# Binding a Mixed Nonpolar and Charged Site on a Wheat B3 Domain Protein

A surface that places hydrocarbon beside charge makes two demands of a binder: to cover the nonpolar groups closely, and to avoid burying the charged ones without a partner. The helical site examined here, on a TF-B3 domain-containing protein from Triticum urartu, posed this problem, with leucines, alanines and a methionine lying alongside arginines and a glutamate. All structures and binding outcomes described below were predicted by computation, not measured.

Target sequence: MEDCSCGCLAKMARIAEGCVYESGLELTQSQRRGQLSCLLYCNHGFRAPYVCRLTVGDLKESWKMSPRIRIVAPSSGVLKMETSDKNGYQLMEVAYHIDFDGCINLTTGWKEFVAESGFEDGDVVMVMFSREDDSLTFRIYVM

Starting binder sequence: SLSDEFAKHAKKLSDAKFAKFLNDLGKLAKKNNFTKKELLDVILITMDVRKGKKDGADVAKALKGFSPSIMKSLIKIMQ

A model of the two together, with the target as the first chain:
Amino acid sequence: MEDCSCGCLAKMARIAEGCVYESGLELTQSQRRGQLSCLLYCNHGFRAPYVCRLTVGDLKESWKMSPRIRIVAPSSGVLKMETSDKNGYQLMEVAYHIDFDGCINLTTGWKEFVAESGFEDGDVVMVMFSREDDSLTFRIYVM
Amino acid sequence: SLSDEFAKHAKKLSDAKFAKFLNDLGKLAKKNNFTKKELLDVILITMDVRKGKKDGADVAKALKGFSPSIMKSLIKIMQ
């Protein structure tokens, strides 16, 4: 009999309830199912995911995320960014820095990642992040 | 109705009992070959009822494809 805490429904529900949601964002029922489906098959090292609706401004040059995201990381550096929902699997390095107000900003490499990934204005995404050893990884799912 | 009974019990789930329900739900879902959509719909409606956002009428809509036998099993693992 195998006991696997990864992918446990209780853990999935707890993570979904603990997500940081962009102010005023309400998910459709279909998006809520997509969120849970992502959490069911994604595991290991997740912190409170960030859920938001991408705007034209977010996709243009850089992306400044909500200050309610709490990431323990150096104040600047390079992270790995992954997605696979629109234009197949993409893995790219994106530069980041954490502003004086606590917001993480994605800078060099972000515009290229957007172009390769096919993200569009109005996409509702869930950003999952993990830190393993020296590496910070963001995985972005379109819901 | 079974949907009203489901909602009645779901409203009373503590955090600990909800976690237990979800573990038992996983087993029930495997045994009864729930689709992914069916499993997720059970989880979502239970969460919404626990928060007071939905009631037995909403349960009836969300879980309309389940047999009375399955509904009784779901209620049982809430207790």

The 79-residue minibinder faced the site with its second and third helices. Each variant was built on and compared with the baseline, the best design up to that point. All mutations were in the binder.

## 1. Positions 37, 41 and 48

Mutating lysine 37 to leucine, aspartate 41 to leucine and aspartate 48 to isoleucine made predicted affinity far lower, and no reliable binding pose emerged. On the binder's third helix, Asp41 had formed a salt bridge with target Arg33, and Asp48 with target Arg32. Removing both probably left the arginines without partners, outweighing any relief from losing the positive Lys37 beside Arg33.

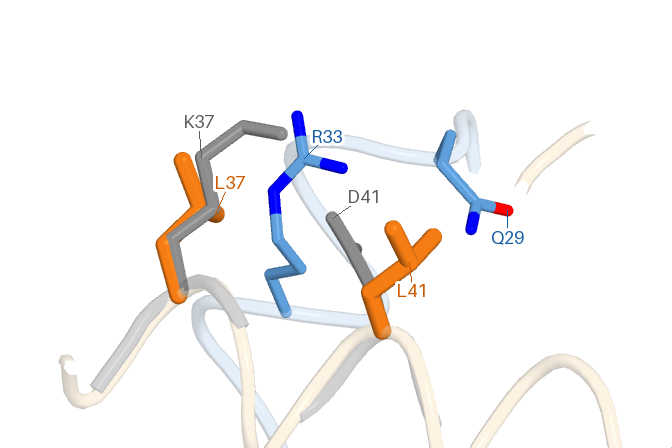
Lysine 37 to leucine and aspartate 41 to leucine near target Gln29 and Arg33, with the variant laid onto the earlier pose (old side chains gray, new ones orange, target residues blue). Dashes in these pictures mark polar contacts in a single prediction; the text goes by what most predictions agree on, which may be fewer bonds.

## 2. Positions 18 and 51

With phenylalanine 18 changed to methionine and lysine 51 to histidine, predicted affinity was much lower and the complex could not be modelled confidently. Binder Phe18, on the second helix, had only grazed target Ala13 and Glu17, while binder Lys51 had brushed Glu17. Such light contacts did not readily explain so large a loss.

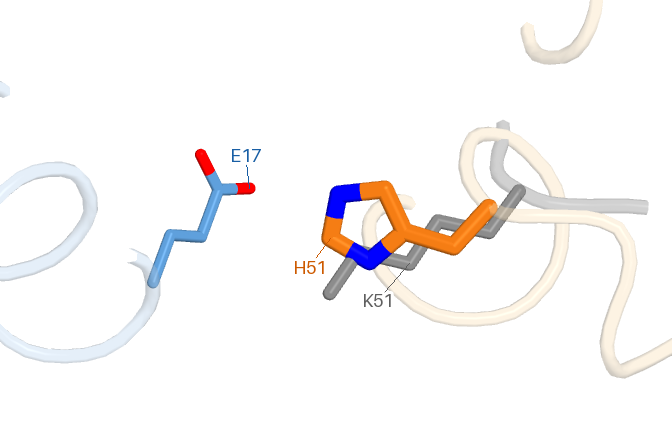
Lysine 51 to histidine beside target Glu17.

## 3. Positions 43 and 55

Isoleucine 43 to valine, together with aspartate 55 to threonine, gave higher predicted affinity. On the third helix, binder Ile43 had rested against target Leu9 and Met12; the shorter valine met Met12 and Leu36 instead, and the binder's Leu40 also reached Met12. Position 55, in a loop, made no lasting contact in either form. The smaller side chain may have let the helix settle more closely, although neither mutation was tested alone. Both entered the baseline.

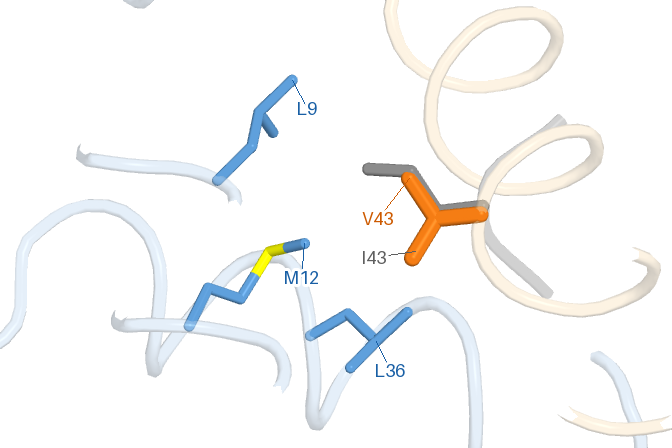
Isoleucine 43 to valine among target Leu9, Met12 and Leu36.

## 4. Positions 36 and 37

Changing lysine 36 to glutamate and lysine 37 to glutamate left predicted affinity essentially unchanged. Binder Glu36 kept the lysine's hydrogen bond to target Ser37 and added one to target Tyr41. Binder Glu37 removed the like-charge pairing with target Arg33 but scarcely reached it, so lost packing may have offset the more suitable charge. The baseline was retained.

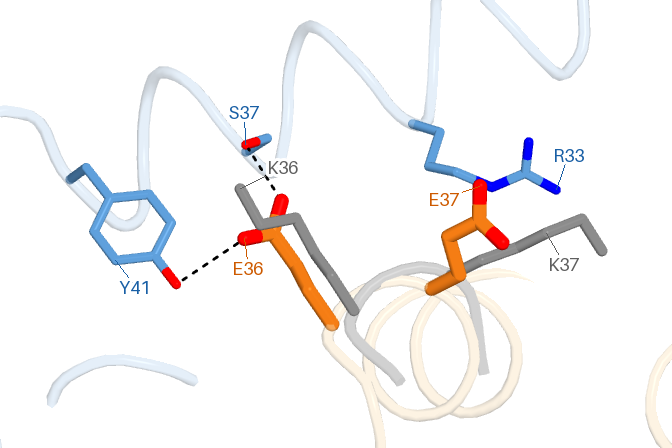
Lysine 36 to glutamate and lysine 37 to glutamate near target Arg33, Ser37 and Tyr41.

## 5. Positions 26 and 37

Predicted affinity stayed about level when glycine 26 to alanine was paired with lysine 37 to glutamate. The added methyl group on the second helix turned a glancing contact with target Leu9 into packing, and binder Asn23 gained a hydrogen bond to the backbone of target Gly7. Binder Glu37 again made only marginal contact with target Arg33. Neither mutation was carried forward from this variant.

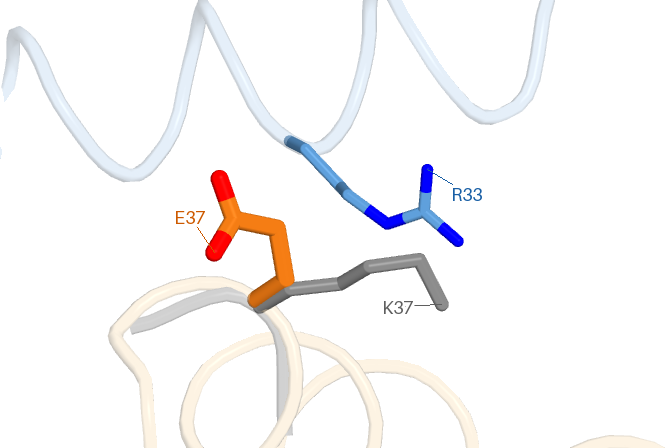
Lysine 37 to glutamate beside target Arg33.

## 6. Positions 22 and 39

Leucine 22 to glutamate and leucine 39 to phenylalanine produced far lower predicted affinity, with no dependable pose. Binder Leu22 had lain against target Leu9 and Ala10, and binder Leu39 had met Leu9 from the third helix. A carboxylate is costly to bury against hydrocarbon, and the larger ring may have crowded the same patch.

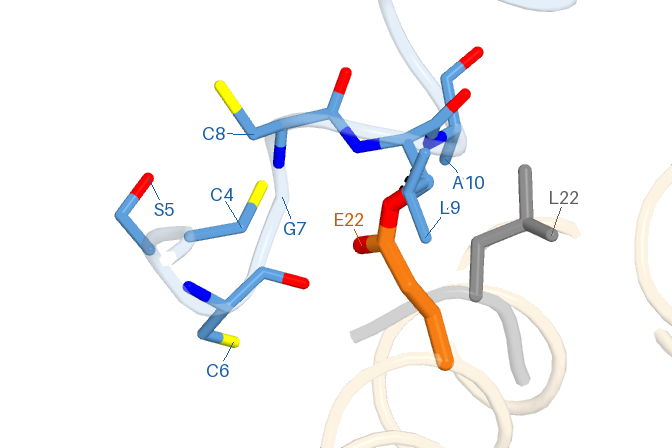
Leucine 22 to glutamate near target Cys6, Gly7, Leu9 and Ala10.

## 7. Positions 23, 48 and 50

The variant carrying asparagine 23 to aspartate, aspartate 48 to asparagine and arginine 50 to lysine had much lower predicted affinity and could not be placed with confidence. Binder Asn23 had lightly touched target Gly7 and Ala10, and binder Arg50 target Glu17. The likelier cause lay at position 48, where a neutral amide could not preserve the salt bridge to target Arg32, though the effects were not separated.

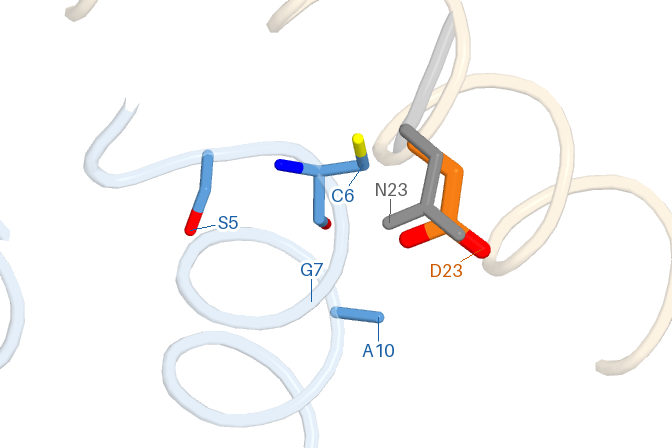
Asparagine 23 to aspartate near target Ser5, Cys6, Gly7 and Ala10.

## 8. Positions 25 and 40

After leucine 25 was changed to tyrosine and leucine 40 to glycine, predicted affinity was far lower and the binding mode was uncertain. The binder's Leu40 had spanned target Met12, Arg33, Leu36 and Ser37; glycine offered no side chain to fill that space and tends to weaken helices. Binder Leu25 had contacted target Leu9, where a bulky tyrosine may also have fitted poorly.

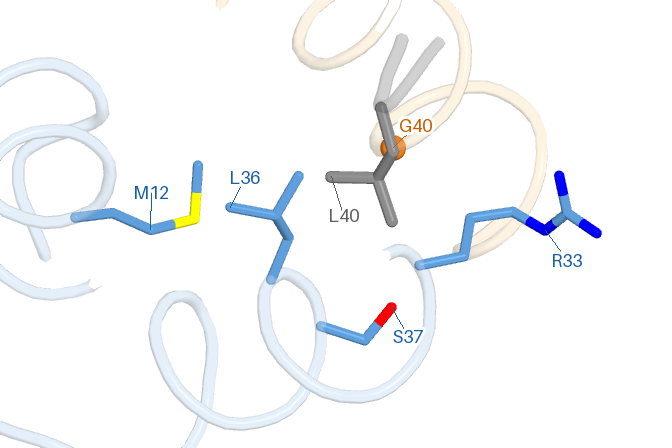
Leucine 40 to glycine facing target Met12, Arg33, Leu36 and Ser37.

## 9. Positions 22 and 25

A large fall in predicted affinity followed leucine 22 to isoleucine and leucine 25 to aspartate, and no convincing pose was found. Both binder leucines had helped cover target Leu9. Aspartate would bring charge to this nonpolar patch, while isoleucine, branching closer to the backbone, might not reproduce leucine's fit.

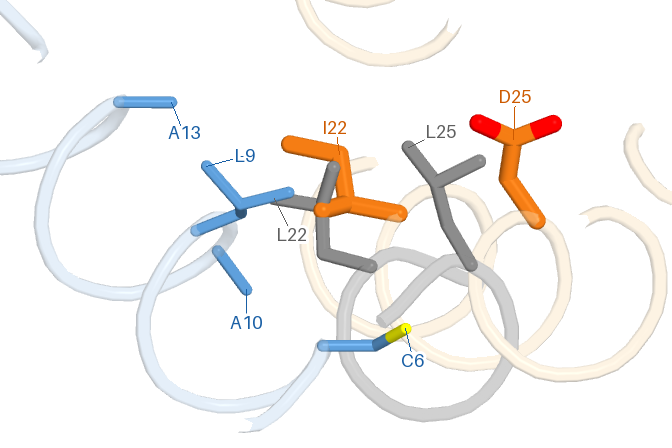
Leucine 22 to isoleucine and leucine 25 to aspartate near target Cys6, Leu9, Ala10 and Ala13.

## 10. Positions 22 and 39

Leucine 22 to phenylalanine with leucine 39 to lysine gave much lower predicted affinity, leaving the binder's placement unresolved. The ring at position 22 may have been too large for the space over target Leu9 and Ala10. Alternatively, the charged lysine may have spoiled the nonpolar contact between binder position 39 and target Leu9.

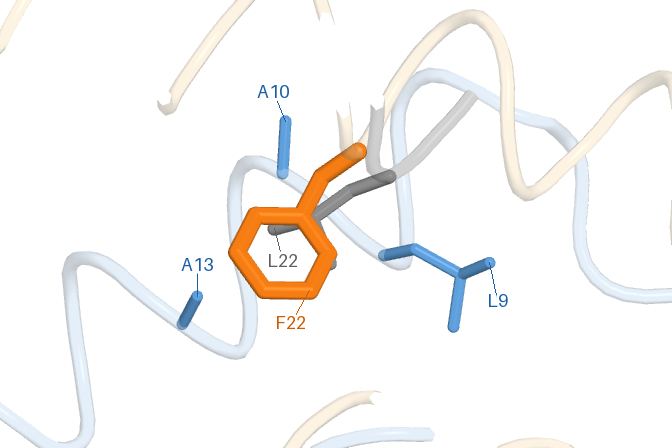
Leucine 22 to phenylalanine near target Leu9, Ala10 and Ala13.

## 11. Positions 26, 40 and 42

Predicted affinity was higher with glycine 26 to alanine, leucine 40 to phenylalanine and valine 42 to threonine. Binder Phe40 kept the leucine's contacts with target Met12, Arg33, Leu36 and Ser37 and extended to the target's own Leu40. Binder Ala26 packed against target Leu9, while position 42 remained without a steady contact. Elsewhere, binder Asp41 gained a hydrogen bond to target Gln29, and binder Lys36 lost its bond to target Ser37.

Because Ala26 had brought no net gain in variant 5, fuller packing by the ring was a plausible explanation, but it was not isolated. All three mutations joined the baseline.

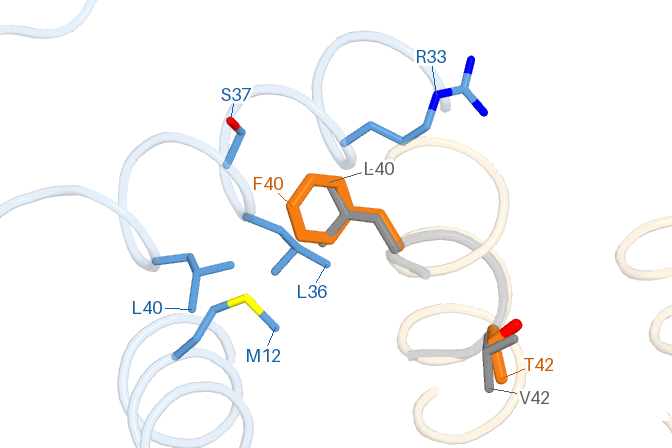
Leucine 40 to phenylalanine and valine 42 to threonine, with target Met12, Arg33, Leu36, Ser37 and Leu40.

## 12. Positions 22 and 40

Combining leucine 22 to tyrosine with phenylalanine 40 to asparagine left predicted affinity far lower, without a trustworthy model of the complex. A small polar amide probably could not replace the ring against target Met12, Leu36 and Leu40. Tyrosine also brought bulk and a hydroxyl group to the contact with target Leu9 and Ala10.

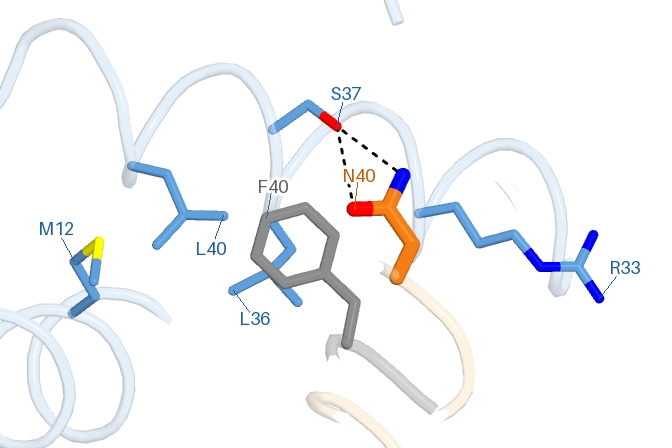
Phenylalanine 40 to asparagine facing target Met12, Arg33, Leu36, Ser37 and Leu40.

## 13. Positions 16, 36 and 37

Alanine 16 to glutamate, lysine 36 to glutamate and lysine 37 to glutamate made little difference to predicted affinity. Binder position 16 made no steady contact before or after. Binder Glu36 skimmed target Ser37 and Tyr41, where the lysine had brushed only Tyr41. Binder Glu37 now packed against target Arg33 but formed no salt bridge, so lost packing could not fully explain the earlier lack of benefit. The baseline stood.

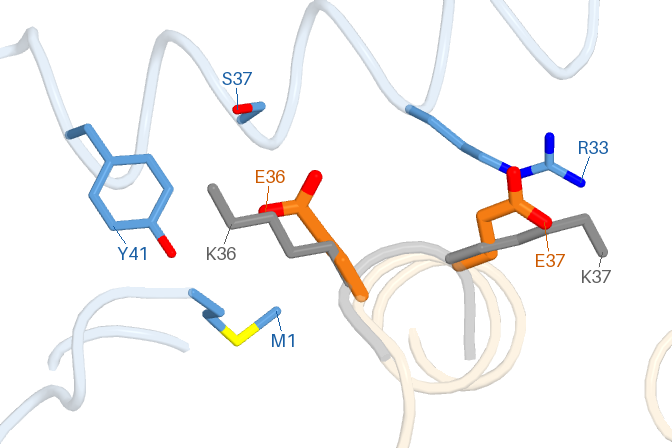
Lysine 36 to glutamate and lysine 37 to glutamate near target Arg33, Ser37 and Tyr41.

## 14. Positions 37 and 67

With lysine 37 to glutamate and serine 67 to threonine, predicted affinity was comparable to that of the baseline, which was kept. Binder position 67, in a loop, had no persistent target contact either way. Binder Glu37 lay against target Arg33 as the lysine had, suggesting that charge mattered little here, perhaps because water screened it.

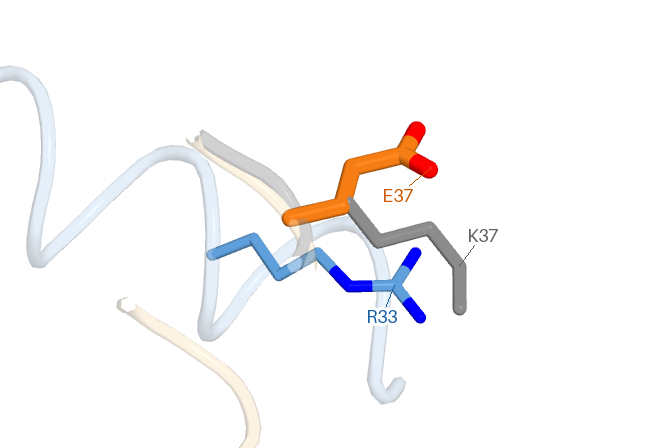
Lysine 37 to glutamate next to target Arg33.

## 15. Positions 40 and 50

Mutating phenylalanine 40 to arginine and arginine 50 to alanine resulted in much lower predicted affinity and no well-defined pose. Arginine at binder position 40 would put positive charge in a largely nonpolar space beside target Arg33, a likely source of the loss. Alanine at position 50 also removed a side chain that had lightly touched target Glu17.

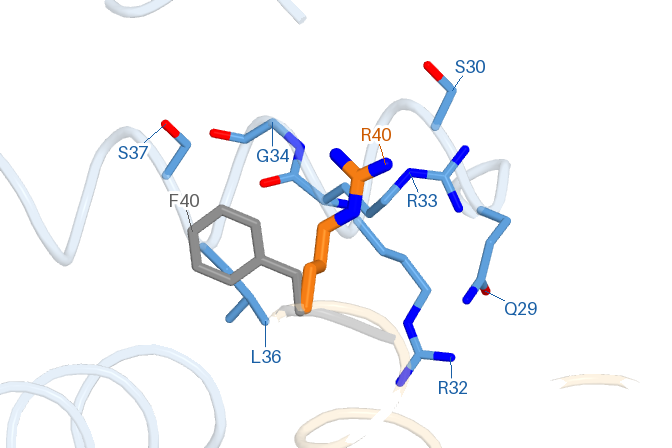
Phenylalanine 40 to arginine near target Arg32, Arg33, Leu36 and Ser37, with the variant laid onto the earlier pose.

## 16. Positions 22, 23 and 44

Predicted affinity was far lower for leucine 22 to isoleucine, asparagine 23 to leucine and leucine 44 to threonine, and the pose was left in doubt. Binder Leu44 had packed against target Arg32 and Leu36, which a short, polar threonine might fail to cover. Isoleucine altered the shape presented to target Leu9 and Ala10, and binder Asn23 had only skirted target Cys6, Gly7 and Ala10. No single cause could be assigned.

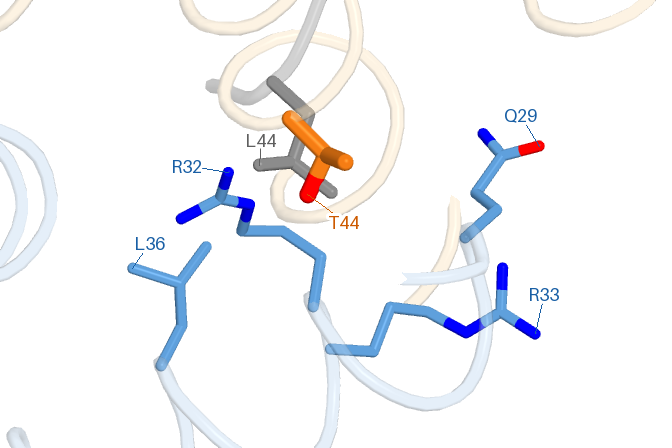
Leucine 44 to threonine near target Gln29, Arg32, Arg33 and Leu36.

## 17. Positions 22, 39 and 40

Leucine 22 to valine, leucine 39 to methionine and phenylalanine 40 to leucine gave much lower predicted affinity. Binder Val22 and Met39 kept their predecessors' contacts, but the binder's Leu40 held only target Arg33 and Leu36, losing Met12, Ser37 and the target's Leu40. Binder Leu25 and Ala26 came away from target Leu9, and binder Val43 from target Met12. New packing of binder Ala26 on target Cys6 and binder Met47 on target Ala13, and a restored hydrogen bond from binder Lys36 to target Ser37, did not compensate.

Leucine had served at position 40 in earlier baselines, so the combined mutations probably disturbed the fit of both helices.

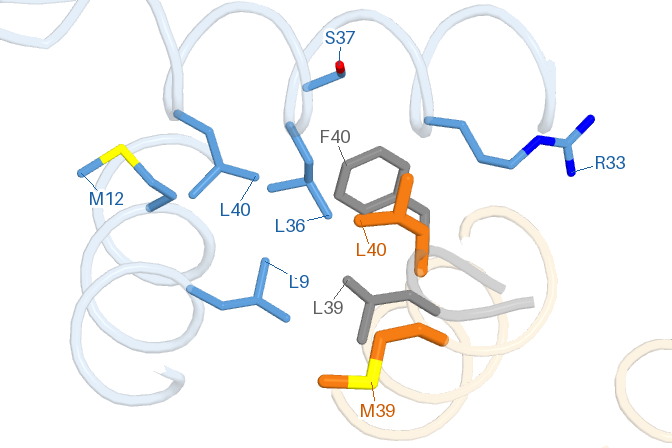
Phenylalanine 40 to leucine and leucine 39 to methionine near target Leu9, Met12, Arg33, Leu36, Ser37 and Leu40.

## What the predictions favored at this site

Variant 11 was the best design overall, with a confidently modelled interface and far higher predicted affinity than the start. It carried Ala26, Phe40, Thr42, Val43 and Thr55.

Final binder sequence: SLSDEFAKHAKKLSDAKFAKFLNDLAKLAKKNNFTKKELFDTVLITMDVRKGKKTGADVAKALKGFSPSIMKSLIKIMQ

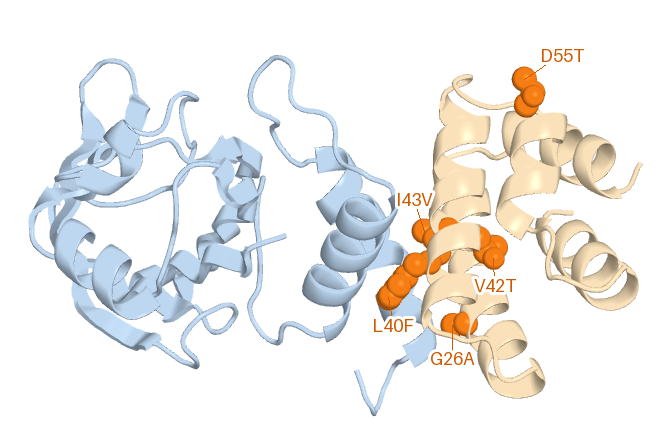
The whole final complex, with the target pale blue, the binder pale orange and the side chains that differ from the start as orange spheres.

The predictions favored closely fitted nonpolar side chains: binder Leu22, Leu25, Ala26 and Leu39 around target Leu9, and binder Phe40, Val43 and Leu44 across target Met12 and Leu36. Beside these, they favored acidic residues at binder positions 41 and 48 to pair with target Arg33 and Arg32. Binder Phe18 covered target Ala13, and binder Met47 and Lys51 lay against target Glu17. Reversing the charge at binder positions 36 and 37 was tolerated but brought no predicted gain.

The models argued against removing the aspartates, putting charge into the patch around target Leu9, or placing glycine, asparagine or arginine at binder position 40. Every variant that replaced binder Leu22 also had far lower predicted affinity, even when the replacement was nonpolar. Since mutations always came in combination, these preferences for individual positions remained inferences.